Client: The target is an endonuclease domain-containing protein from Sphingomonadaceae.

Target sequence: MRKEPTPAEQKLWFALRAKRFEDVKFRRQKVIGPYIADFACRDPMLAVEIDGDTHGESEEYDMRRTAFLEDKGYRVVRYTNAEVMRNLDGVLEALKMELRK

Starting minibinder: MDVDELRRLIVKMIREILPKEEAKEVLEALNNAEDVELEPDEEDGGSEARIVTKKYVYIFRIDKNGNESVEKIPKQ

Consultant: All structures and binding effects discussed here are computed, not measured.

Client: What does A33P do? That binder loop alanine only grazes the target's Gly33 and Pro34.

Consultant: Predicted affinity falls, and no reliable pose emerges. Proline restricts the backbone, so it may distort the loop leading into the binder's first strand, which pairs with the target.

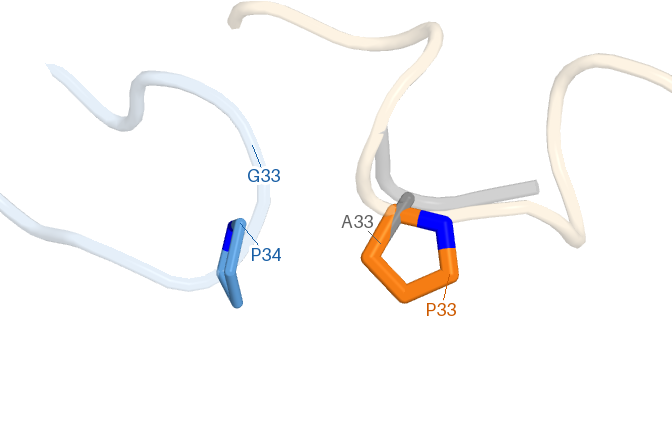
A33P beside the target's Gly33 and Pro34, with the old side chain gray, the new one orange and target residues blue. Only one of the repeated predictions is pictured each time, with dashes for its possible hydrogen bonds; only those that persist from model to model count as bonds in the text.

Client: What about A33L+E39Y+E42Q+E48Q? The binder's Glu39 forms salt bridges with the target's Arg27 and Lys30, and Glu42 with Arg28. Ala33 and Glu48 barely reach the target.

Consultant: This variant ranks far worse, with no dependable pose. Removing acids that face a basic surface is a likely cause, though no single replacement can be blamed.

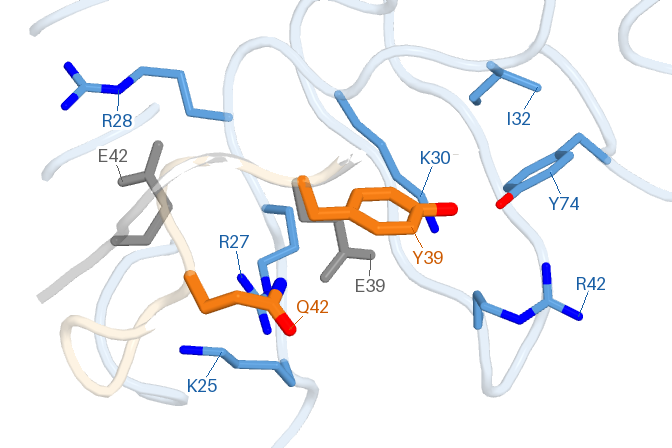
E39Y and E42Q laid onto the earlier pose, near the target's Arg27, Arg28 and Lys30.

Client: And E37K+G45N? The binder's Glu37 pairs with the target's Lys30 and Arg42, lies against Ile32 and hydrogen-bonds to Tyr74. Its Gly45 brushes the target's Arg27.

Consultant: Predicted affinity falls sharply, and the binder's placement becomes uncertain. A lysine between positive residues would probably turn attraction into repulsion, but losing the flexible glycine could also matter.

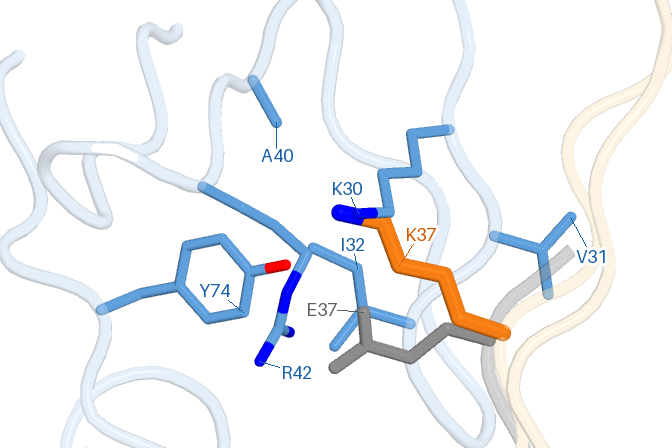
E37K laid onto the earlier pose, among the target's Lys30, Ile32, Arg42 and Tyr74.

Client: How does P40I fare? This proline, in the binder's first strand, lightly touches the target's Arg27 and Gln29.

Consultant: It ranks far better and becomes the working design. Ile40 makes no lasting target contact, so contacts don't explain the gain. Isoleucine suits strands and restores the backbone NH that proline lacks, so it may steady the binding strand.

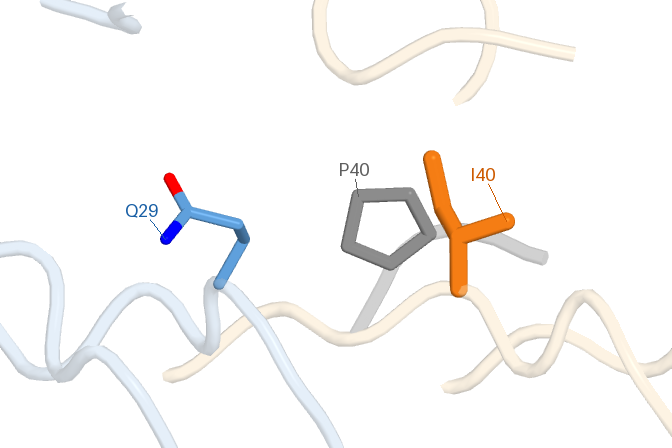
P40I near the target's Gln29.

Client: What happens with L38V+E43D? The binder's Leu38 packs against the target's Val31 and hydrogen-bonds to it backbone to backbone. In a binder loop, Glu43 pairs with the target's Arg17.

Consultant: There is a large fall in predicted affinity. Val38 keeps the same kinds of contact, and Asp43 holds the target's Arg17 while adding Lys25 and Ala18. However, the pose shifts, and the binder's Glu37 stops packing against the target's Lys30. The shorter side chains may pull the binder into a poorer fit.

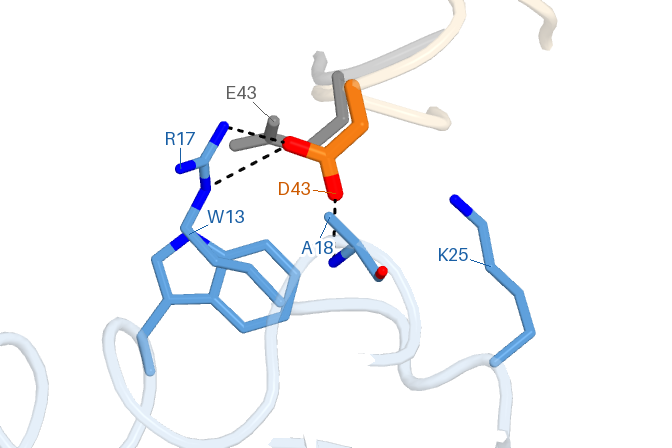
E43D with the target's Trp13, Arg17, Ala18 and Lys25.

Client: What of L38Q+E39N+E42D+E43K? In order, the original residues contact the target's Val31, Arg27 and Lys30, Arg28, and Arg17.

Consultant: It ranks far worse than the working design and has no convincing pose. A nonpolar contact turns polar, while acids are neutralized, shortened or reversed in charge. Any of these could contribute.

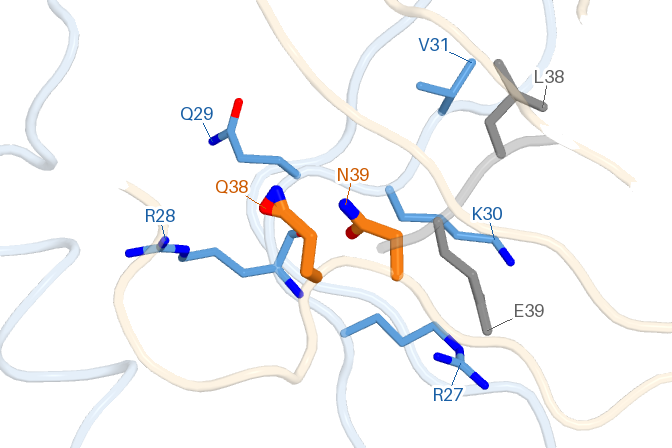
E39N and L38Q beside the target's stretch from Arg27 to Val31.

Client: Then R50H? Arg50, in the binder's second strand, rests against the target's Arg42 despite their like charges.

Consultant: Predicted affinity falls steeply. His50 still touches that arginine, but the binder's Glu37 loses its packing against the target's Lys30 and Tyr74. Arg50 may help position Glu37, which could outweigh any repulsion.

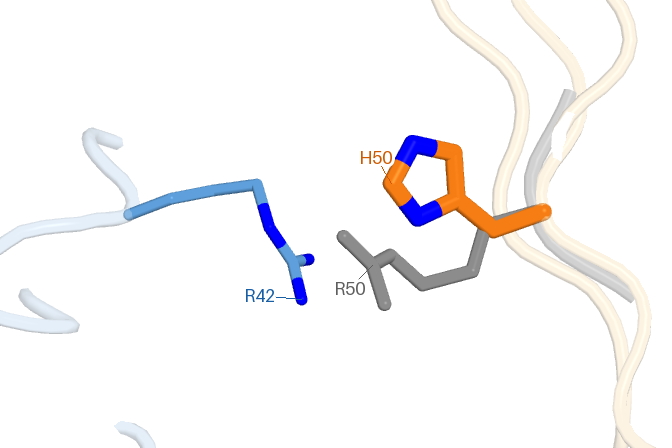
R50H beside the target's Arg42.

Client: And R50L, putting leucine at that same contact with the target's Arg42?

Consultant: That also ranks far worse, this time without a trustworthy pose. Neither histidine nor leucine substitutes, suggesting that arginine's reach and charged tip both matter here.

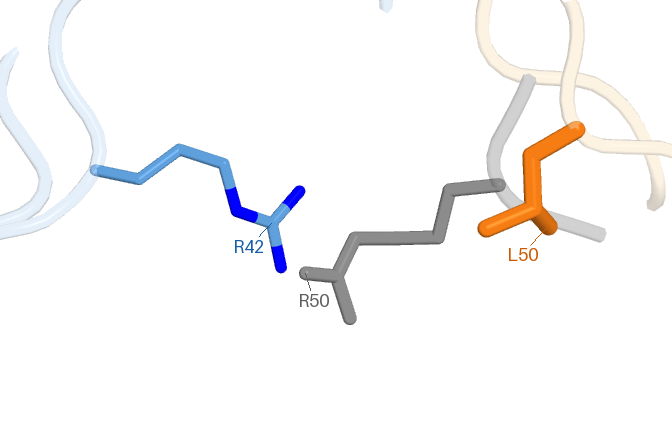
R50L beside the target's Arg42.

Client: What does V3I do? Val3, in the binder's first helix, just skims the target's Val31.

Consultant: Predicted affinity is essentially unchanged, so the working design keeps valine. Ile3 does pack against the target's Val31, and the binder's Glu43 gains a hydrogen bond to the backbone of the target's Ala18, but these additions apparently count for little.

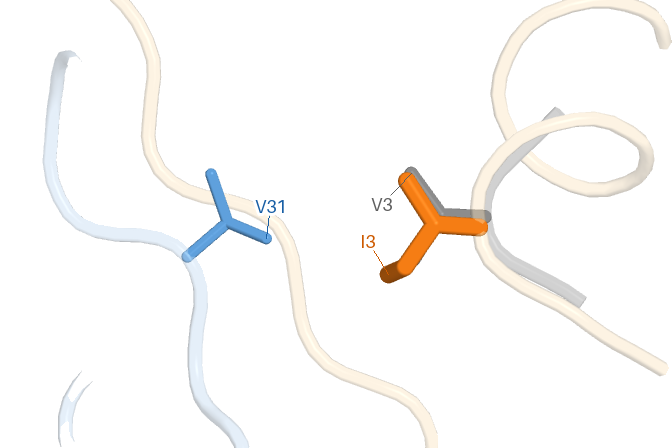
V3I next to the target's Val31.

Client: What about L38Q alone, where leucine packs and pairs with the target's Val31?

Consultant: The variant ranks far worse, and no clear pose is found. Glutamine could still make backbone hydrogen bonds, so the likely problem is its polar amide against a nonpolar neighbor.

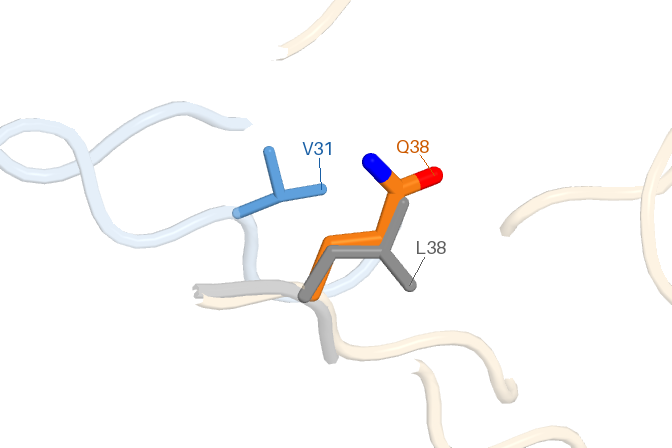
L38Q next to the target's Val31.

Client: How about E34Y+E37F+L38F+E42D? The binder's Glu34 lies against the target's Phe68 and hydrogen-bonds through its backbone to Lys72. Glu37 pairs with the target's Lys30 and Arg42, Leu38 with Val31, and Glu42 with Arg28.

Consultant: Predicted affinity falls a long way, leaving the pose unresolved. Aromatic rings may crowd the interface, and phenylalanine cannot replace Glu37's salt bridges. The individual effects can't be separated.

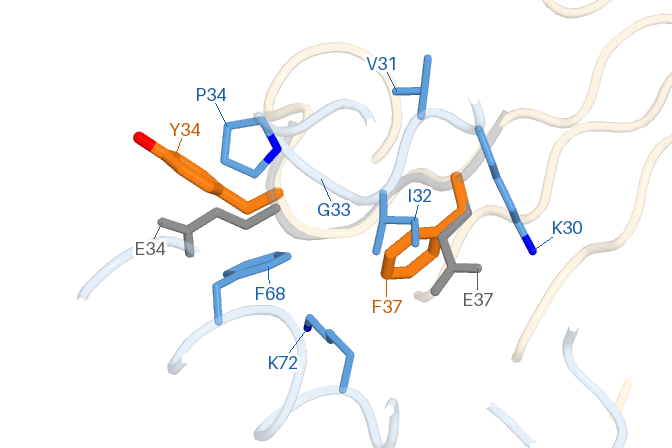
E37F and E34Y laid onto the earlier pose, near the target's Lys30, Ile32, Phe68 and Lys72.

Client: And A33S+L38I+D44M+R50T? The original residues meet the target's Pro34, Val31, Lys25 and Arg42 respectively, with Asp44 forming a salt bridge.

Consultant: This ranks far worse, with no reliable binding arrangement. Losing Arg50 could be enough, judging by its single replacements, so the result says little about isoleucine at binder position 38.

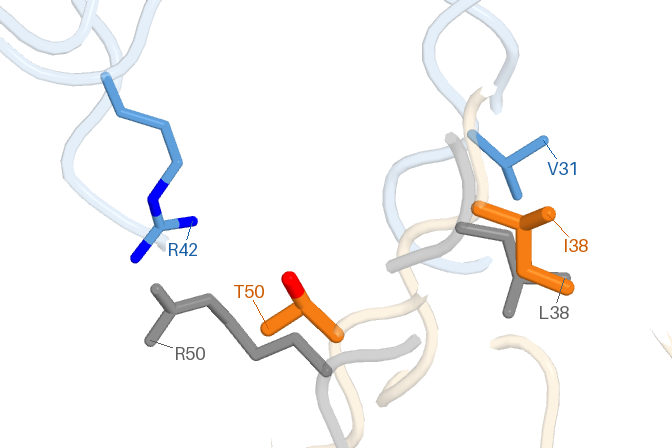
L38I and R50T with the target's Val31 and Arg42.

Client: What comes of D2S+D35N+I51V+V52E? None of these binder residues has a steady target contact.

Consultant: Predicted affinity rises, and this becomes the working design. Glu52, in the binder's second strand, forms a salt bridge with the target's Lys72, while the others still make no steady contact. That charge pair is a plausible explanation, though it isn't tested alone.

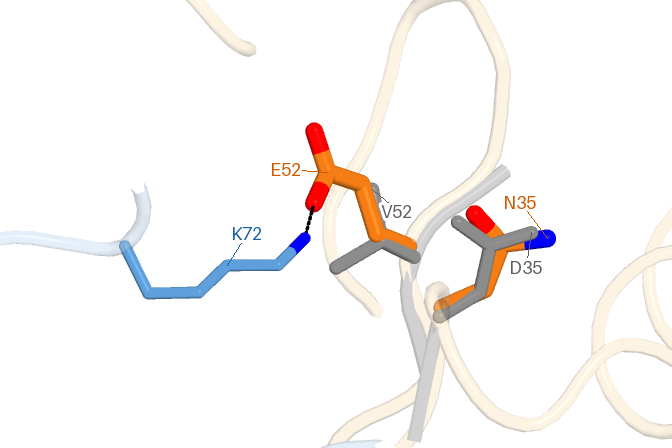
V52E and D35N with the target's Lys72.

Client: What about V3I+V11P? In the binder's first helix, Val3 grazes the target's Val31 and Val11 has no persistent target contact.

Consultant: The pair ranks better, and both replacements join the working design. Ile3 packs against the target's Val31, Pro11 makes no steady contact, and the binder's Asp44 loses its salt bridge to the target's Lys25. V3I was neutral earlier, so proline or the combination may be responsible. The contacts don't explain it, and proline usually disrupts helices.

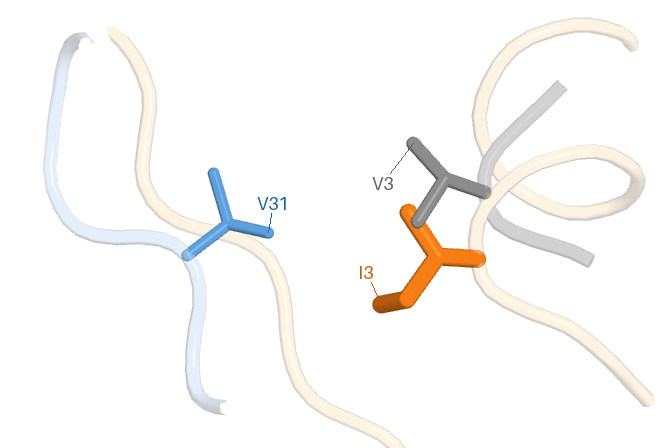
V3I beside the target's Val31.

Client: How does L38Q+I40V+R50I+E52H do? The binder's Leu38 and Arg50 pack against the target's Val31 and Arg42, Ile40 brushes Arg27, and Glu52 pairs with Lys72.

Consultant: A large fall in predicted affinity comes with an uncertain pose. L38Q was already damaging alone, and giving up Arg50 and the Glu52 salt bridge may add to the harm.

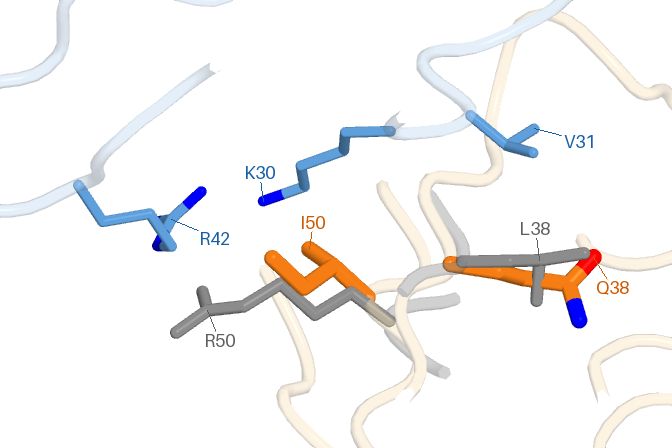
L38Q and R50I with the target's Lys30, Val31 and Arg42.

Client: And D44E? That binder loop aspartate now hardly touches the target's Lys25.

Consultant: It ranks about level, so aspartate stays. Glu44 finds no steady partner, although the binder's Glu43 gains packing against the target's Trp13. A longer acid seems to offer nothing at this peripheral position.

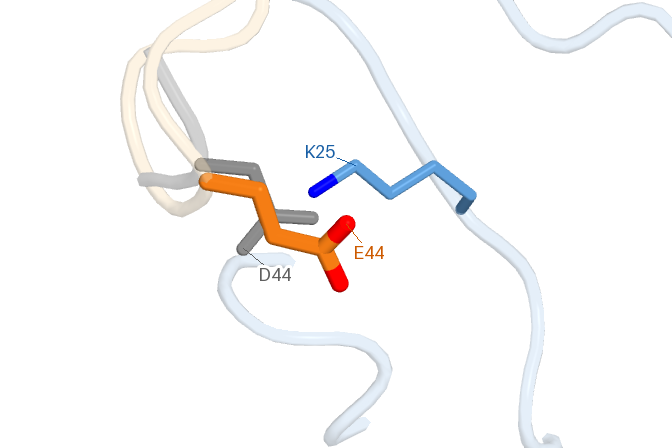
D44E near the target's Lys25.

Client: What about D41K+D44Q+R50E+E52L? The binder's Asp41 pairs with the target's Lys25 and lies against Arg27. Asp44 grazes that lysine, while Arg50 and Glu52 meet the target's Arg42 and Lys72.

Consultant: Predicted affinity falls heavily, and no credible pose remains. Glu50 might seem a natural partner for the target's Arg42, but any benefit is hidden in a variant that also removes salt-bridging acids and puts lysine beside basic target residues.

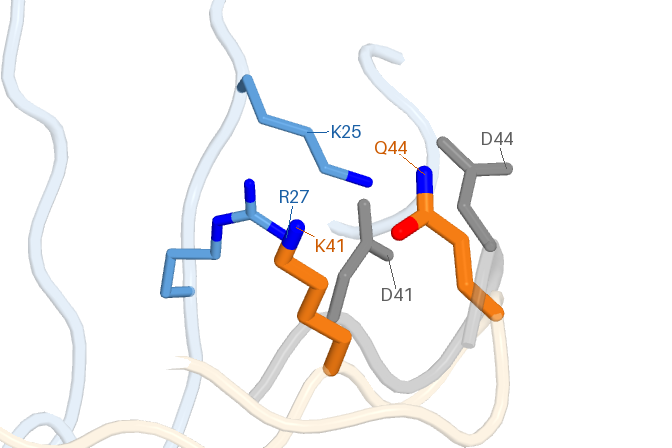
D41K and D44Q with the target's Lys25 and Arg27.

Client: Which design is best overall?

Consultant: The one carrying D2S+V3I+V11P+D35N+P40I+I51V+V52E. It ranks far better than the start, and its interface is predicted with confidence.

Final sequence: MSIDELRRLIPKMIREILPKEEAKEVLEALNNAENVELEIDEEDGGSEARVETKKYVYIFRIDKNGNESVEKIPKQ

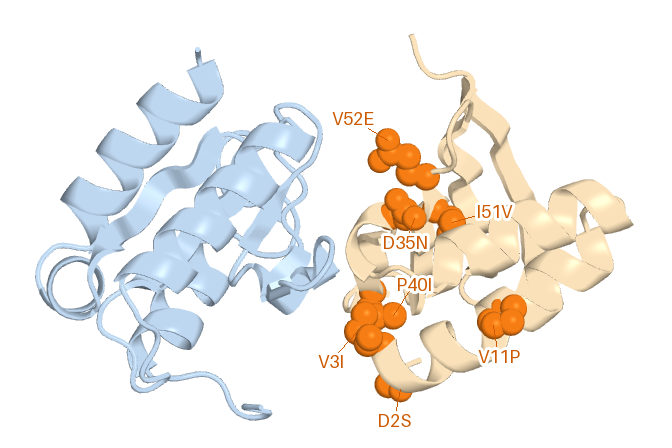
The final complex, with the target pale blue, the binder pale orange and side chains that differ from the start as orange spheres.

Client: So what does this target want from a binder?

Consultant: The predictions favor an acidic strand running along the target's own strand edge. The binder's Val36 and Leu38 make backbone hydrogen bonds to the target's Gly33 and Val31. Position 38 favors leucine, whose nonpolar side chain packs against that valine, and position 40 strongly favors isoleucine over proline.

Around this core, the predictions favor acids facing the target's basic residues. The binder's Glu37 meets Lys30 and Arg42 and also hydrogen-bonds to Tyr74. Glu39 meets Arg27 and Lys30, Asp41 meets Lys25, Glu42 meets Arg28, Glu43 meets Arg17 and Lys25, and Glu52 meets Lys72. These acids were only changed in combinations, so their individual worth is uncertain. Binder position 50 favors arginine, despite the like charge nearby. At the edge, the binder's Ala33 and Glu34 rest against the target's Pro34 and Phe68.

The predictions argue against proline at binder positions 33 and 40, glutamine at 38, replacing Arg50, and stripping or reversing the interface's negative charges. Extra contacts alone don't guarantee higher predicted affinity, and a residue with no steady target contact can matter greatly, perhaps by shaping the strand that binds.